# Reading a minibinder's interface with a Fic family protein

The starting design is a 91-residue minibinder modelled against a Fic family protein from Holdemanella, or possibly one domain of it. It rests on the target mainly through its first and fourth helices, with help from its second helix and loops.

Target sequence: MINPFKTTKPADVETELDALLEKFQNKGVLSFEDIVEFHVCFERIHPFGDGNGRTGRMILFKQCLQNSHIPFVLLDRDRAFYLRGLKEWDFERNYLIDTLLTQQDIYASVCEQFDIFKDFGQKELSKNKIVDKND

Starting design: GFLDDDDPPAAKVFKFLTDNPIRVKDFSDPQRKRIVELLKEAADTVKDPKEKKELEDMAERFAKGSPDVVISIEALYLIPQYSLEQKMYRQ

The predicted pose of the binder on its target:
């Protein structure tokens, strides 16, 4: 089971990928929901014959690090919840978001080596004094 | 990483993934020292020769590289993957 939803037609992949990358490249600091939205869109575009899942999760990991969110890896035991969350995104965003927040909690609780990654983006923001004020 | 750069979608994603890179200088000295330890531990555990070499090369870059050396996201991603799998396996 590689993909629980319809994917972008091959002829449309480059156009949709360009739009996705452009939307998020200039957005500034990404919320966790922004990062999950990117991930869902990427997996739906499904731009490669193989490696879409791993590549999407690596981008997710990088975006978490650079936007001051705890990164995580997907456990095999929770893969079914993740795939359902991808399938149901249009109807129930919170299913996937809550699933991934649980992965963050598990990661934080069992992986002491993560200390070196937490606050990574926070240090860079403090150094540059770039603060995104309220609207 | 493993993406084919002759394929236009792969080239776009590779560029997106490598834009705004993480560099050695983005880590404090204590963080670098701990990362080197973790990379070496992961390299001793990994069975895939390609992943093992990537982890060893990155450990050397953190230990001896200049501040501007770009860090592979794949290598950083592998550290928590192996650490978390080992802890869950021991439960």

The binder's first helix lies along target Leu17, Leu21, Phe42 and Phe48. Its fourth crosses target Met58, Phe61 and Tyr107, while its second helix and the preceding loop meet the target stretch from Gln113 to Phe120.

All structures and outcomes here are computed, and none has been confirmed by experiment. Each mutant is built on the running best, initially the starting design, and compared with it. Mutated residues always belong to the binder.

## 1. Pro9→Asn/Leu38→Tyr

Pro9, in the first helix, touches target Val13, Glu14, Pro47 and Phe48. Leu38, in the second, touches target Gln113. What happens to predicted binding with Pro9→Asn/Leu38→Tyr?

It is roughly unchanged, so the starting design stays. Asn9 trades proline's partners for target Leu17, while Tyr38 adds target Phe114. Losses and gains may cancel.

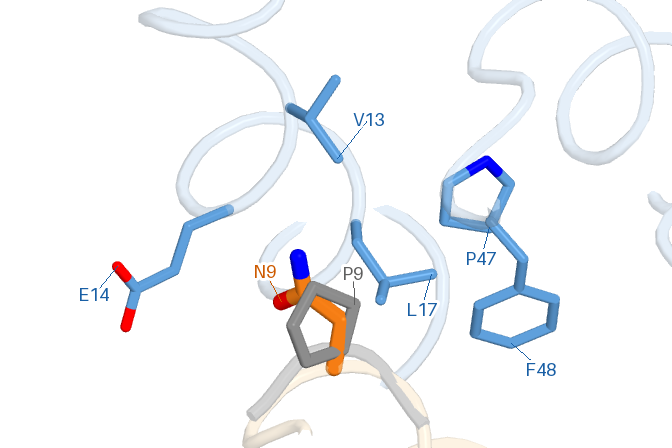
Pro9→Asn beside target Val13, Glu14, Leu17, Pro47 and Phe48, with the old side chain gray, the new one orange and the target's residues blue. Each close-up shows one of several predicted models, with close polar atoms joined by dashes; only those that persist from model to model count as bonds in the text.

## 2. Pro9→Leu/Gln31→Glu

Pro9 sits against target Val13, Glu14, Pro47 and Phe48, and Gln31, in the second helix, hydrogen-bonds to the backbone of target Ile116. Does Pro9→Leu/Gln31→Glu weaken or strengthen predicted binding?

It strengthens it, and this becomes the running best. Leu9 meets target Glu14, Leu17 and Pro47. Glu31 leans on target Ile116 and hydrogen-bonds to the Phe117 backbone. Leucine plausibly suits a largely nonpolar patch, and a carboxylate can accept backbone hydrogen bonds, but their contributions cannot be separated.

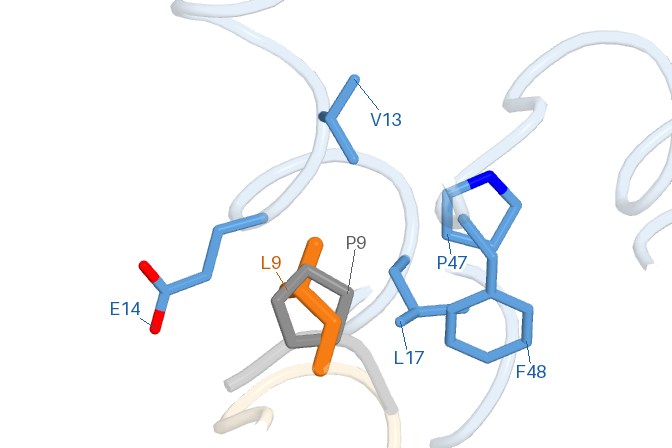
Pro9→Leu with target Val13, Glu14, Leu17, Pro47 and Phe48.

## 3. Leu38→Asp/Arg90→Ala

Leu38 now lies against target Phe114 and Ile116, while Arg90, in the fourth helix, has no lasting partner on the target. Can you tell whether Leu38→Asp/Arg90→Ala improves or worsens modelled binding?

It worsens it greatly, and the pair is dropped. Asp38 keeps target Ile116 but loses Phe114, and Ala90 remains uninvolved. The likelier cause is a charge placed against hydrophobic side chains, though it is not tested alone.

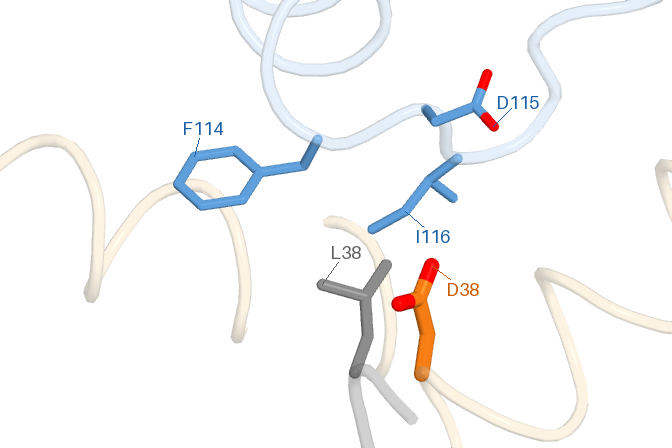
Leu38→Asp with target Phe114, Asp115 and Ile116.

## 4. Lys12→Ala/Leu38→Tyr

Lys12, in the first helix, forms salt bridges with target Glu14 and Asp18 and touches Leu17. Leu38 contacts target Phe114 and Ile116. Is the predicted effect of Lys12→Ala/Leu38→Tyr on affinity enhancing, neutral or detrimental?

It is detrimental, so neither is kept. Ala12 only grazes target Asp18 and Leu21, and Tyr38 holds Phe114 without Ile116. Since Tyr38 appeared earlier in a neutral mutant, the lost salt bridges are the stronger suspect.

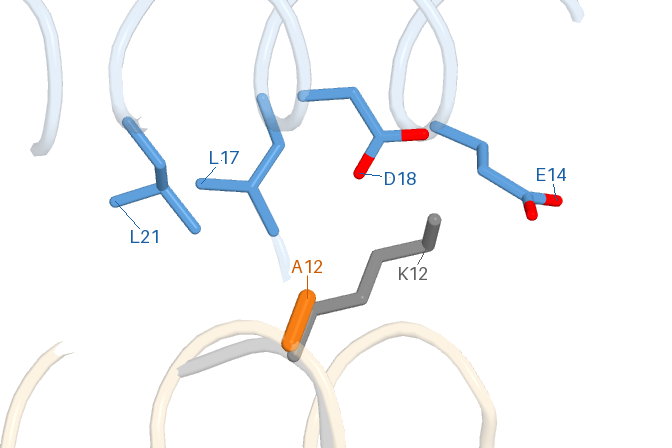
Lys12→Ala with target Glu14, Leu17, Asp18 and Leu21.

## 5. Ser83→Ala

Ser83, in the fourth helix, hydrogen-bonds to target Tyr107 and touches Phe114. Where does the prediction put Ser83→Ala: stronger binder, weaker binder or no change?

No change, and serine stays. Ala83 gives up the hydrogen bond but still meets target Phe114, suggesting that the hydroxyl adds little.

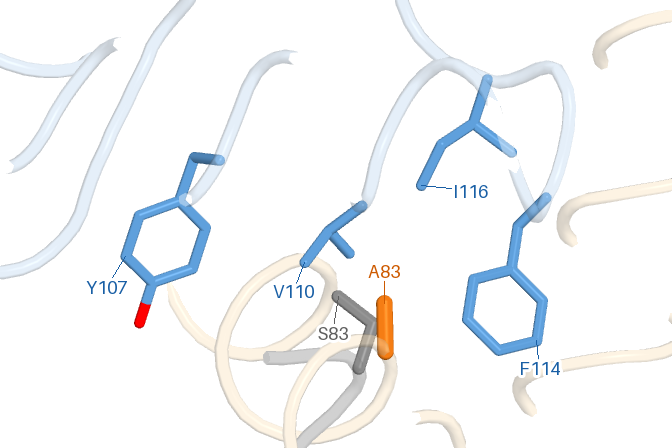
Ser83→Ala with target Tyr107, Val110, Phe114 and Ile116.

## 6. Leu84→Gln

Leu84, also in the fourth helix, rests against target Leu75 and Tyr107. Which label fits the computed effect of Leu84→Gln: beneficial, detrimental or neutral?

Neutral, and leucine is retained. Gln84 loses both partners and merely brushes target Val110. Contacts also shift elsewhere along the helix, which may compensate.

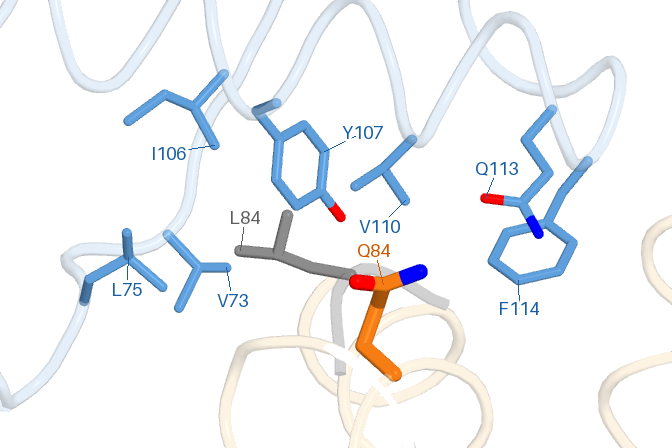
Leu84→Gln with target Val73, Leu75, Tyr107 and Val110.

## 7. Ile73→Met

Ile73, early in the fourth helix, contacts target Met58 and Lys62. What happens to predicted binding if we go with Ile73→Met?

It gets weaker, and the mutation is discarded. Met73 reaches the same target residues, so the contacts do not explain the loss. Perhaps branched isoleucine fits more firmly than flexible methionine.

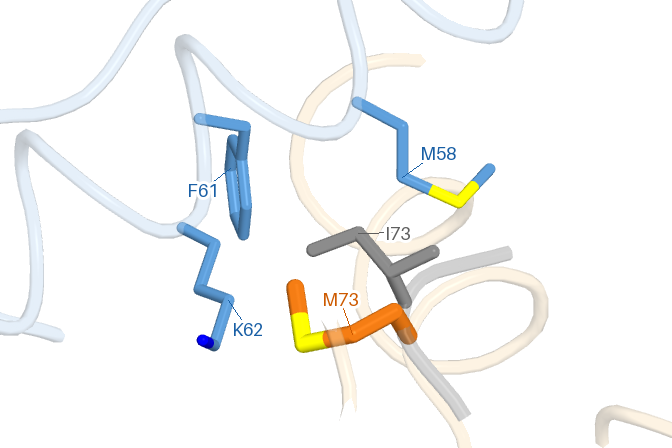
Ile73→Met with target Met58, Phe61 and Lys62.

## 8. Ala10→Asn/Ile73→Gln

Ala10, in the first helix, touches target Phe48, and Ile73 sits against target Met58 and Lys62. Is Ala10→Asn/Ile73→Gln expected to weaken or strengthen binding?

It weakens predicted binding severely and is dropped. No reliable bound arrangement emerges, so there are no new contacts to read. Both mutations put polar amides at nonpolar contacts, and either could be responsible.

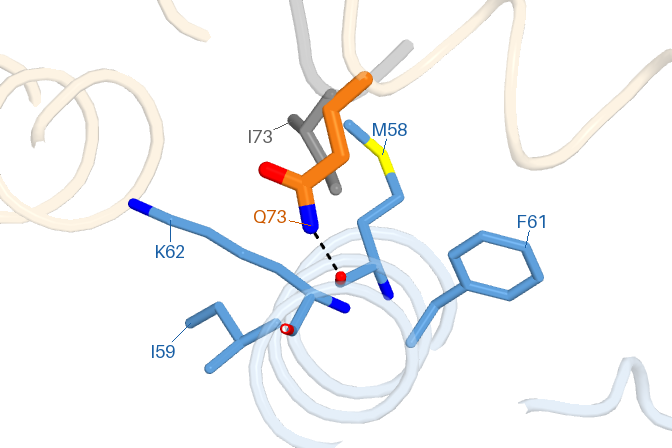
Ile73→Gln with target Met58, Ile59, Phe61 and Lys62.

## 9. Asp19→Ser/Pro80→Ala

Asp19, ending the first helix, hydrogen-bonds to target Gln25. Pro80, within the fourth, touches target Phe61, Val73 and Tyr107. Can you tell whether Asp19→Ser/Pro80→Ala improves or worsens predicted binding?

It improves it, giving a new running best. Ser19 preserves the hydrogen bond, and Ala80 keeps target Phe61 and Tyr107. Binder Gln81 and Met88 pick up target Val73 and Leu75, respectively. Removing a proline may let the helix settle better, although Ser19 could contribute too.

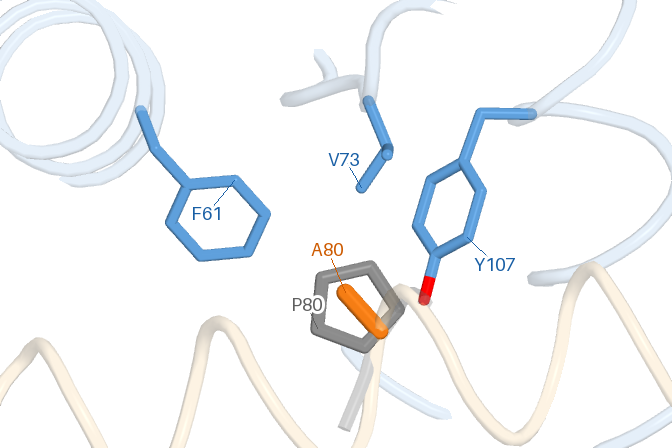
Pro80→Ala with target Phe61, Val73 and Tyr107.

## 10. Lys87→Tyr

Lys87, late in the fourth helix, lies along target Ser109, Val110 and Gln113, hydrogen-bonding to Gln113. How would you classify the effect of Lys87→Tyr on computed affinity: enhancing, neutral or detrimental?

Enhancing, and Tyr87 joins the running best. It touches the same target residues without the hydrogen bond. The gain belongs to this mutation alone, probably because a broad ring covers that uncharged surface better than a flexible, charged chain.

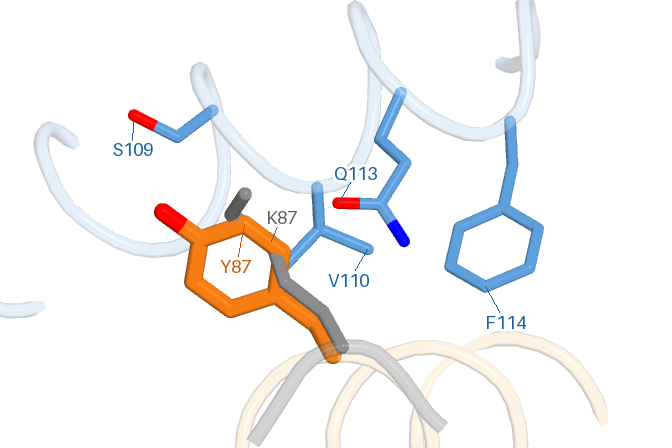
Lys87→Tyr with target Ser109, Val110, Gln113 and Phe114.

## 11. Ser72→Asn/Glu74→Gln

Ser72, in the loop before the fourth helix, makes no consistent target contact, and Glu74 touches target Met58. Is Ser72→Asn/Glu74→Gln predicted to give a stronger binder, a weaker binder or no change?

No change, so neither is adopted. Asn72 stays out of the interface and Gln74 still meets target Met58, a contact that apparently needs no charge.

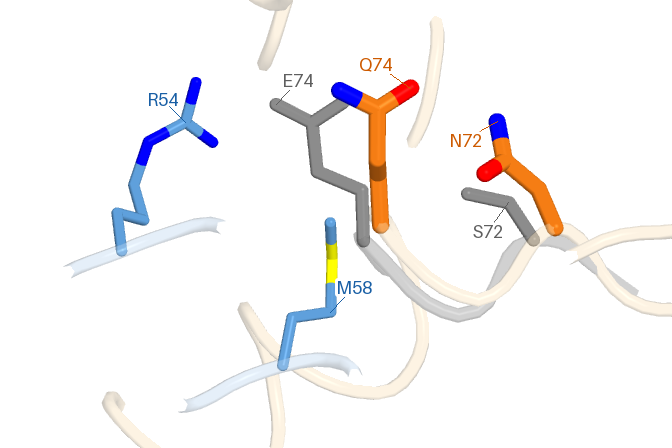
Ser72→Asn/Glu74→Gln with target Arg54 and Met58.

## 12. Gln81→Glu

Gln81, midway along the fourth helix, contacts target Val73. Would you label the modelled effect of Gln81→Glu beneficial, detrimental or neutral?

Neutral, and glutamine stays. Glu81 keeps that contact and adds a salt bridge to target Arg54. The cost of drawing the charges out of water may offset their attraction.

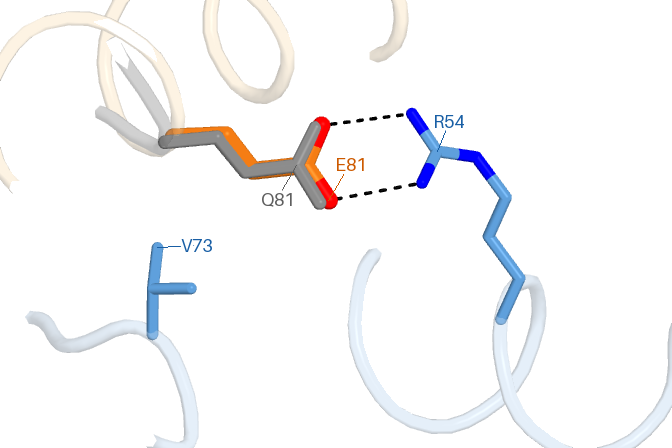
Gln81→Glu with target Arg54 and Val73.

## 13. Asn20→Ser/Ile22→Arg

In the loop after the first helix, Asn20 hydrogen-bonds through backbone to target Lys62 and Gln66, while Ile22 touches target Gln66 and Phe120. What does Asn20→Ser/Ile22→Arg do to predicted binding?

It gets weaker, and the pair is left behind. Ser20 scarcely reaches its former partners. Arg22 keeps target Phe120 and hydrogen-bonds to the Leu65 backbone, but loses Gln66. Binder Phe16 also slips off target Phe24 and Gln25, so the disturbance may spread into the helix.

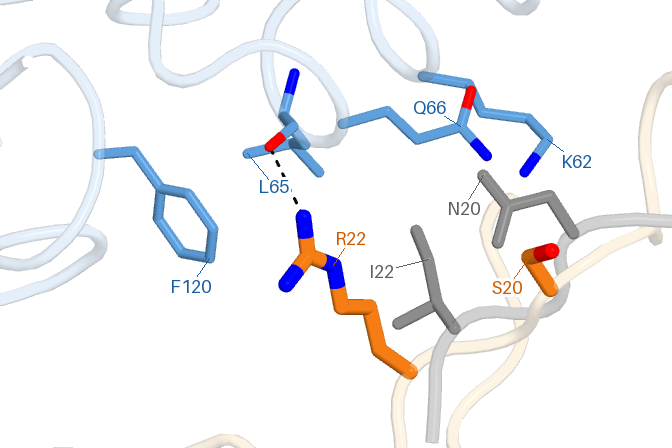
Asn20→Ser/Ile22→Arg with target Lys62, Leu65, Gln66 and Phe120.

## 14. Asp26→Val/Leu76→Met

Asp26, in the same loop, touches target Phe120 and shares a backbone hydrogen bond with Gly121. Leu76, in the fourth helix, meets target Phe117. Does Asp26→Val/Leu76→Met weaken or strengthen computed binding?

It weakens it drastically and is rejected. The complex can no longer be modelled with confidence. Valine might reshape the loop, or methionine might fit poorly beside target Phe117, but there are no contacts to decide between them.

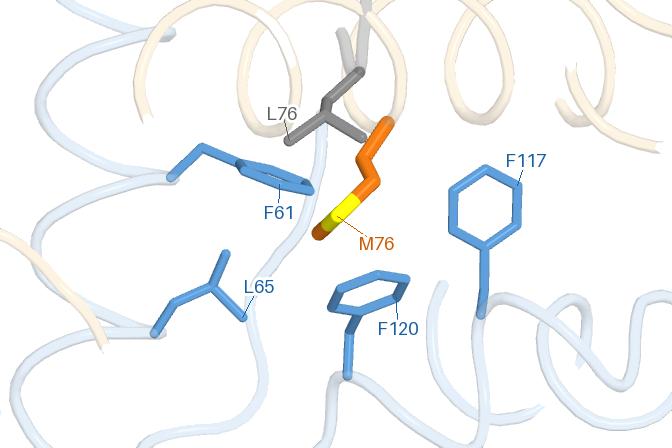
Leu76→Met with target Phe61, Leu65, Phe117 and Phe120.

## 15. Ile35→Leu

Ile35, in the second helix, only skims target Ile116 and Phe117. Can you tell whether Ile35→Leu improves or worsens predicted binding?

Neither; it looks neutral, and isoleucine remains. Leu35 sits more fully against both target residues, but closer contact here seems to be worth little.

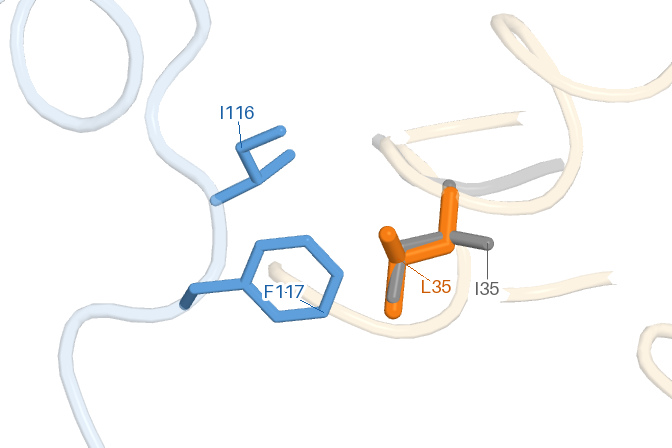
Ile35→Leu with target Ile116 and Phe117.

## 16. Ile35→Val/Met88→Leu

Ile35 lightly brushes target Ile116 and Phe117, and Met88, late in the fourth helix, touches target Leu75. Is Ile35→Val/Met88→Leu enhancing, neutral or detrimental for predicted affinity?

Neutral, so the running best stands. Val35 contacts target Ile116, and Leu88 keeps target Leu75. Both sites appear to accept similar hydrophobic side chains.

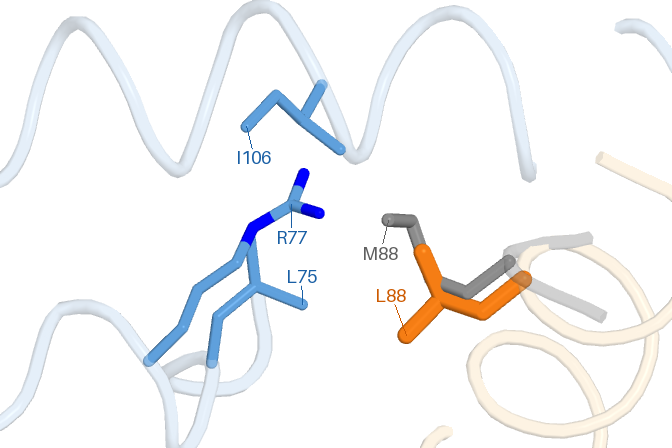
Met88→Leu with target Leu75, Arg77 and Ile106.

## 17. Leu9→His/Arg90→Thr

Leu9 lies against target Glu14, Leu17 and Pro47, while Arg90 just grazes target Gln113. Into which predicted bin does Leu9→His/Arg90→Thr go: stronger binder, weaker binder or no change?

No change, and neither is carried forward. His9 touches target Val13, Leu17, Pro47 and Phe48 and hydrogen-bonds to the Pro47 backbone. Thr90 stays marginal. A ring with a hydrogen bond can apparently stand in for leucine.

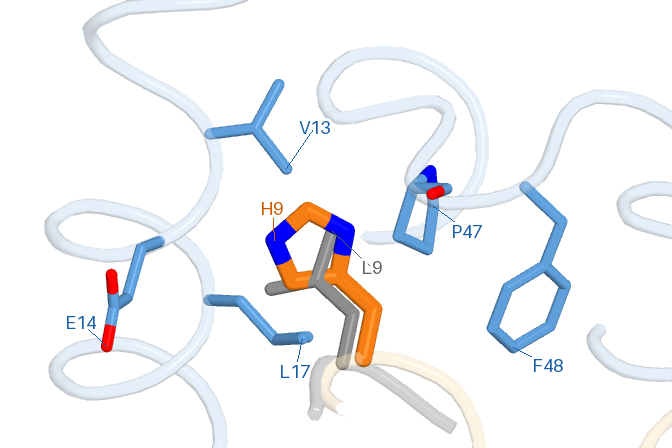
Leu9→His with target Val13, Glu14, Leu17, Pro47 and Phe48.

## 18. Glu31→Leu/Arg34→Glu

Glu31 touches target Ile116 and Phe117 and now hydrogen-bonds to the backbone from Phe117 to Asp119, despite lying near Asp119's negative charge. Arg34, a helical turn away, forms a salt bridge with target Asp115. Is Glu31→Leu/Arg34→Glu predicted to be beneficial, detrimental or neutral?

Detrimental, and both are dropped. Leu31 meets target Ile116, Phe117 and Phe120, but its side chain cannot form hydrogen bonds. Glu34 faces target Asp115 with a like charge. Either loss of polar pairing could account for the decline.

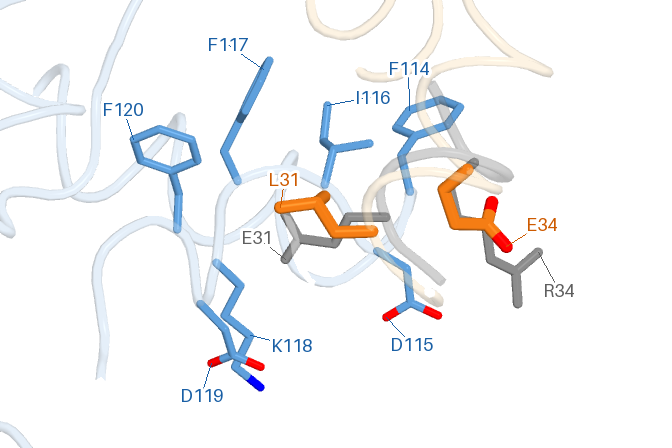
Glu31→Leu/Arg34→Glu with the target stretch from Phe114 to Phe120.

## 19. Glu31→Arg

Glu31 rests on target Ile116 and Phe117 and hydrogen-bonds to the backbone of Phe117, Lys118 and Asp119. What happens to predicted binding with Glu31→Arg?

It is about the same, so glutamate stays. Arg31 exchanges those hydrogen bonds for salt bridges with target Asp115 and Asp119, while approaching the like charge of Lys118. Either charge seems workable if it finds polar partners.

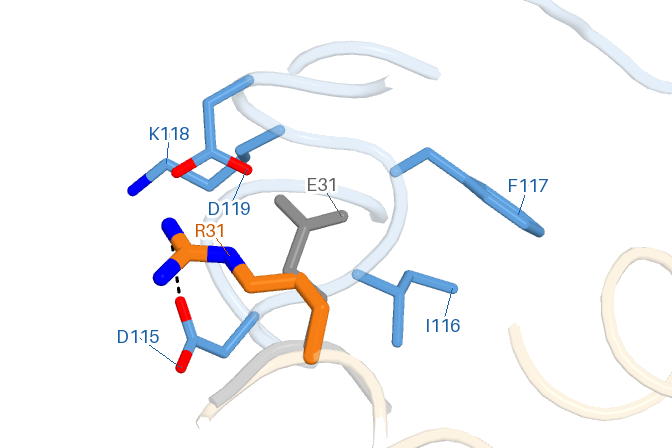
Glu31→Arg with the target stretch from Asp115 to Asp119.

## What this target wants from a binder

The best design overall carries Pro9→Leu/Asp19→Ser/Gln31→Glu/Pro80→Ala/Lys87→Tyr. It has a confidently modelled interface and is predicted to bind far better than the start.

Final design: GFLDDDDPLAAKVFKFLTSNPIRVKDFSDPERKRIVELLKEAADTVKDPKEKKELEDMAERFAKGSPDVVISIEALYLIAQYSLEQYMYRQ

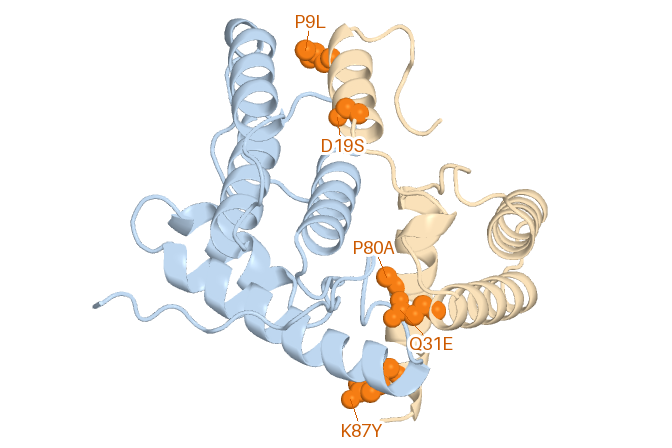
The whole final complex, with the target pale blue, the binder pale orange and the side chains that differ from the start as orange spheres.

Along the binder's first helix, the predictions favor leucine or histidine at position 9 and a positive side chain at 12, facing target Glu14 and Asp18. Binder Val13, Phe16 and Leu17 supply hydrophobic contact, though they were never varied. Serine at 19 suffices to reach target Gln25, and the following loop is best left with Asn20, Ile22 and Asp26.

In the second helix, they favor a side chain at 31 that can make hydrogen bonds or salt bridges, arginine at 34 opposite target Asp115, and an uncharged, hydrophobic residue at 38 against target Phe114.

In the fourth helix, they favor isoleucine at 73, leucine at 76, alanine at 80 and tyrosine at 87, with the unvaried Tyr77 spanning target Met58 and Phe61. Binder positions 35, 72, 74, 81, 83, 84 and 88 tolerate the substitutions tried.

The predictions argue against acids at 34 or 38, polar amides at 10 and 73, methionine at 73, and loss of the charge at 12. Only the effects of Tyr87 and Met73 are isolated among the gains and losses, so the other preferences are inferred from paired mutations.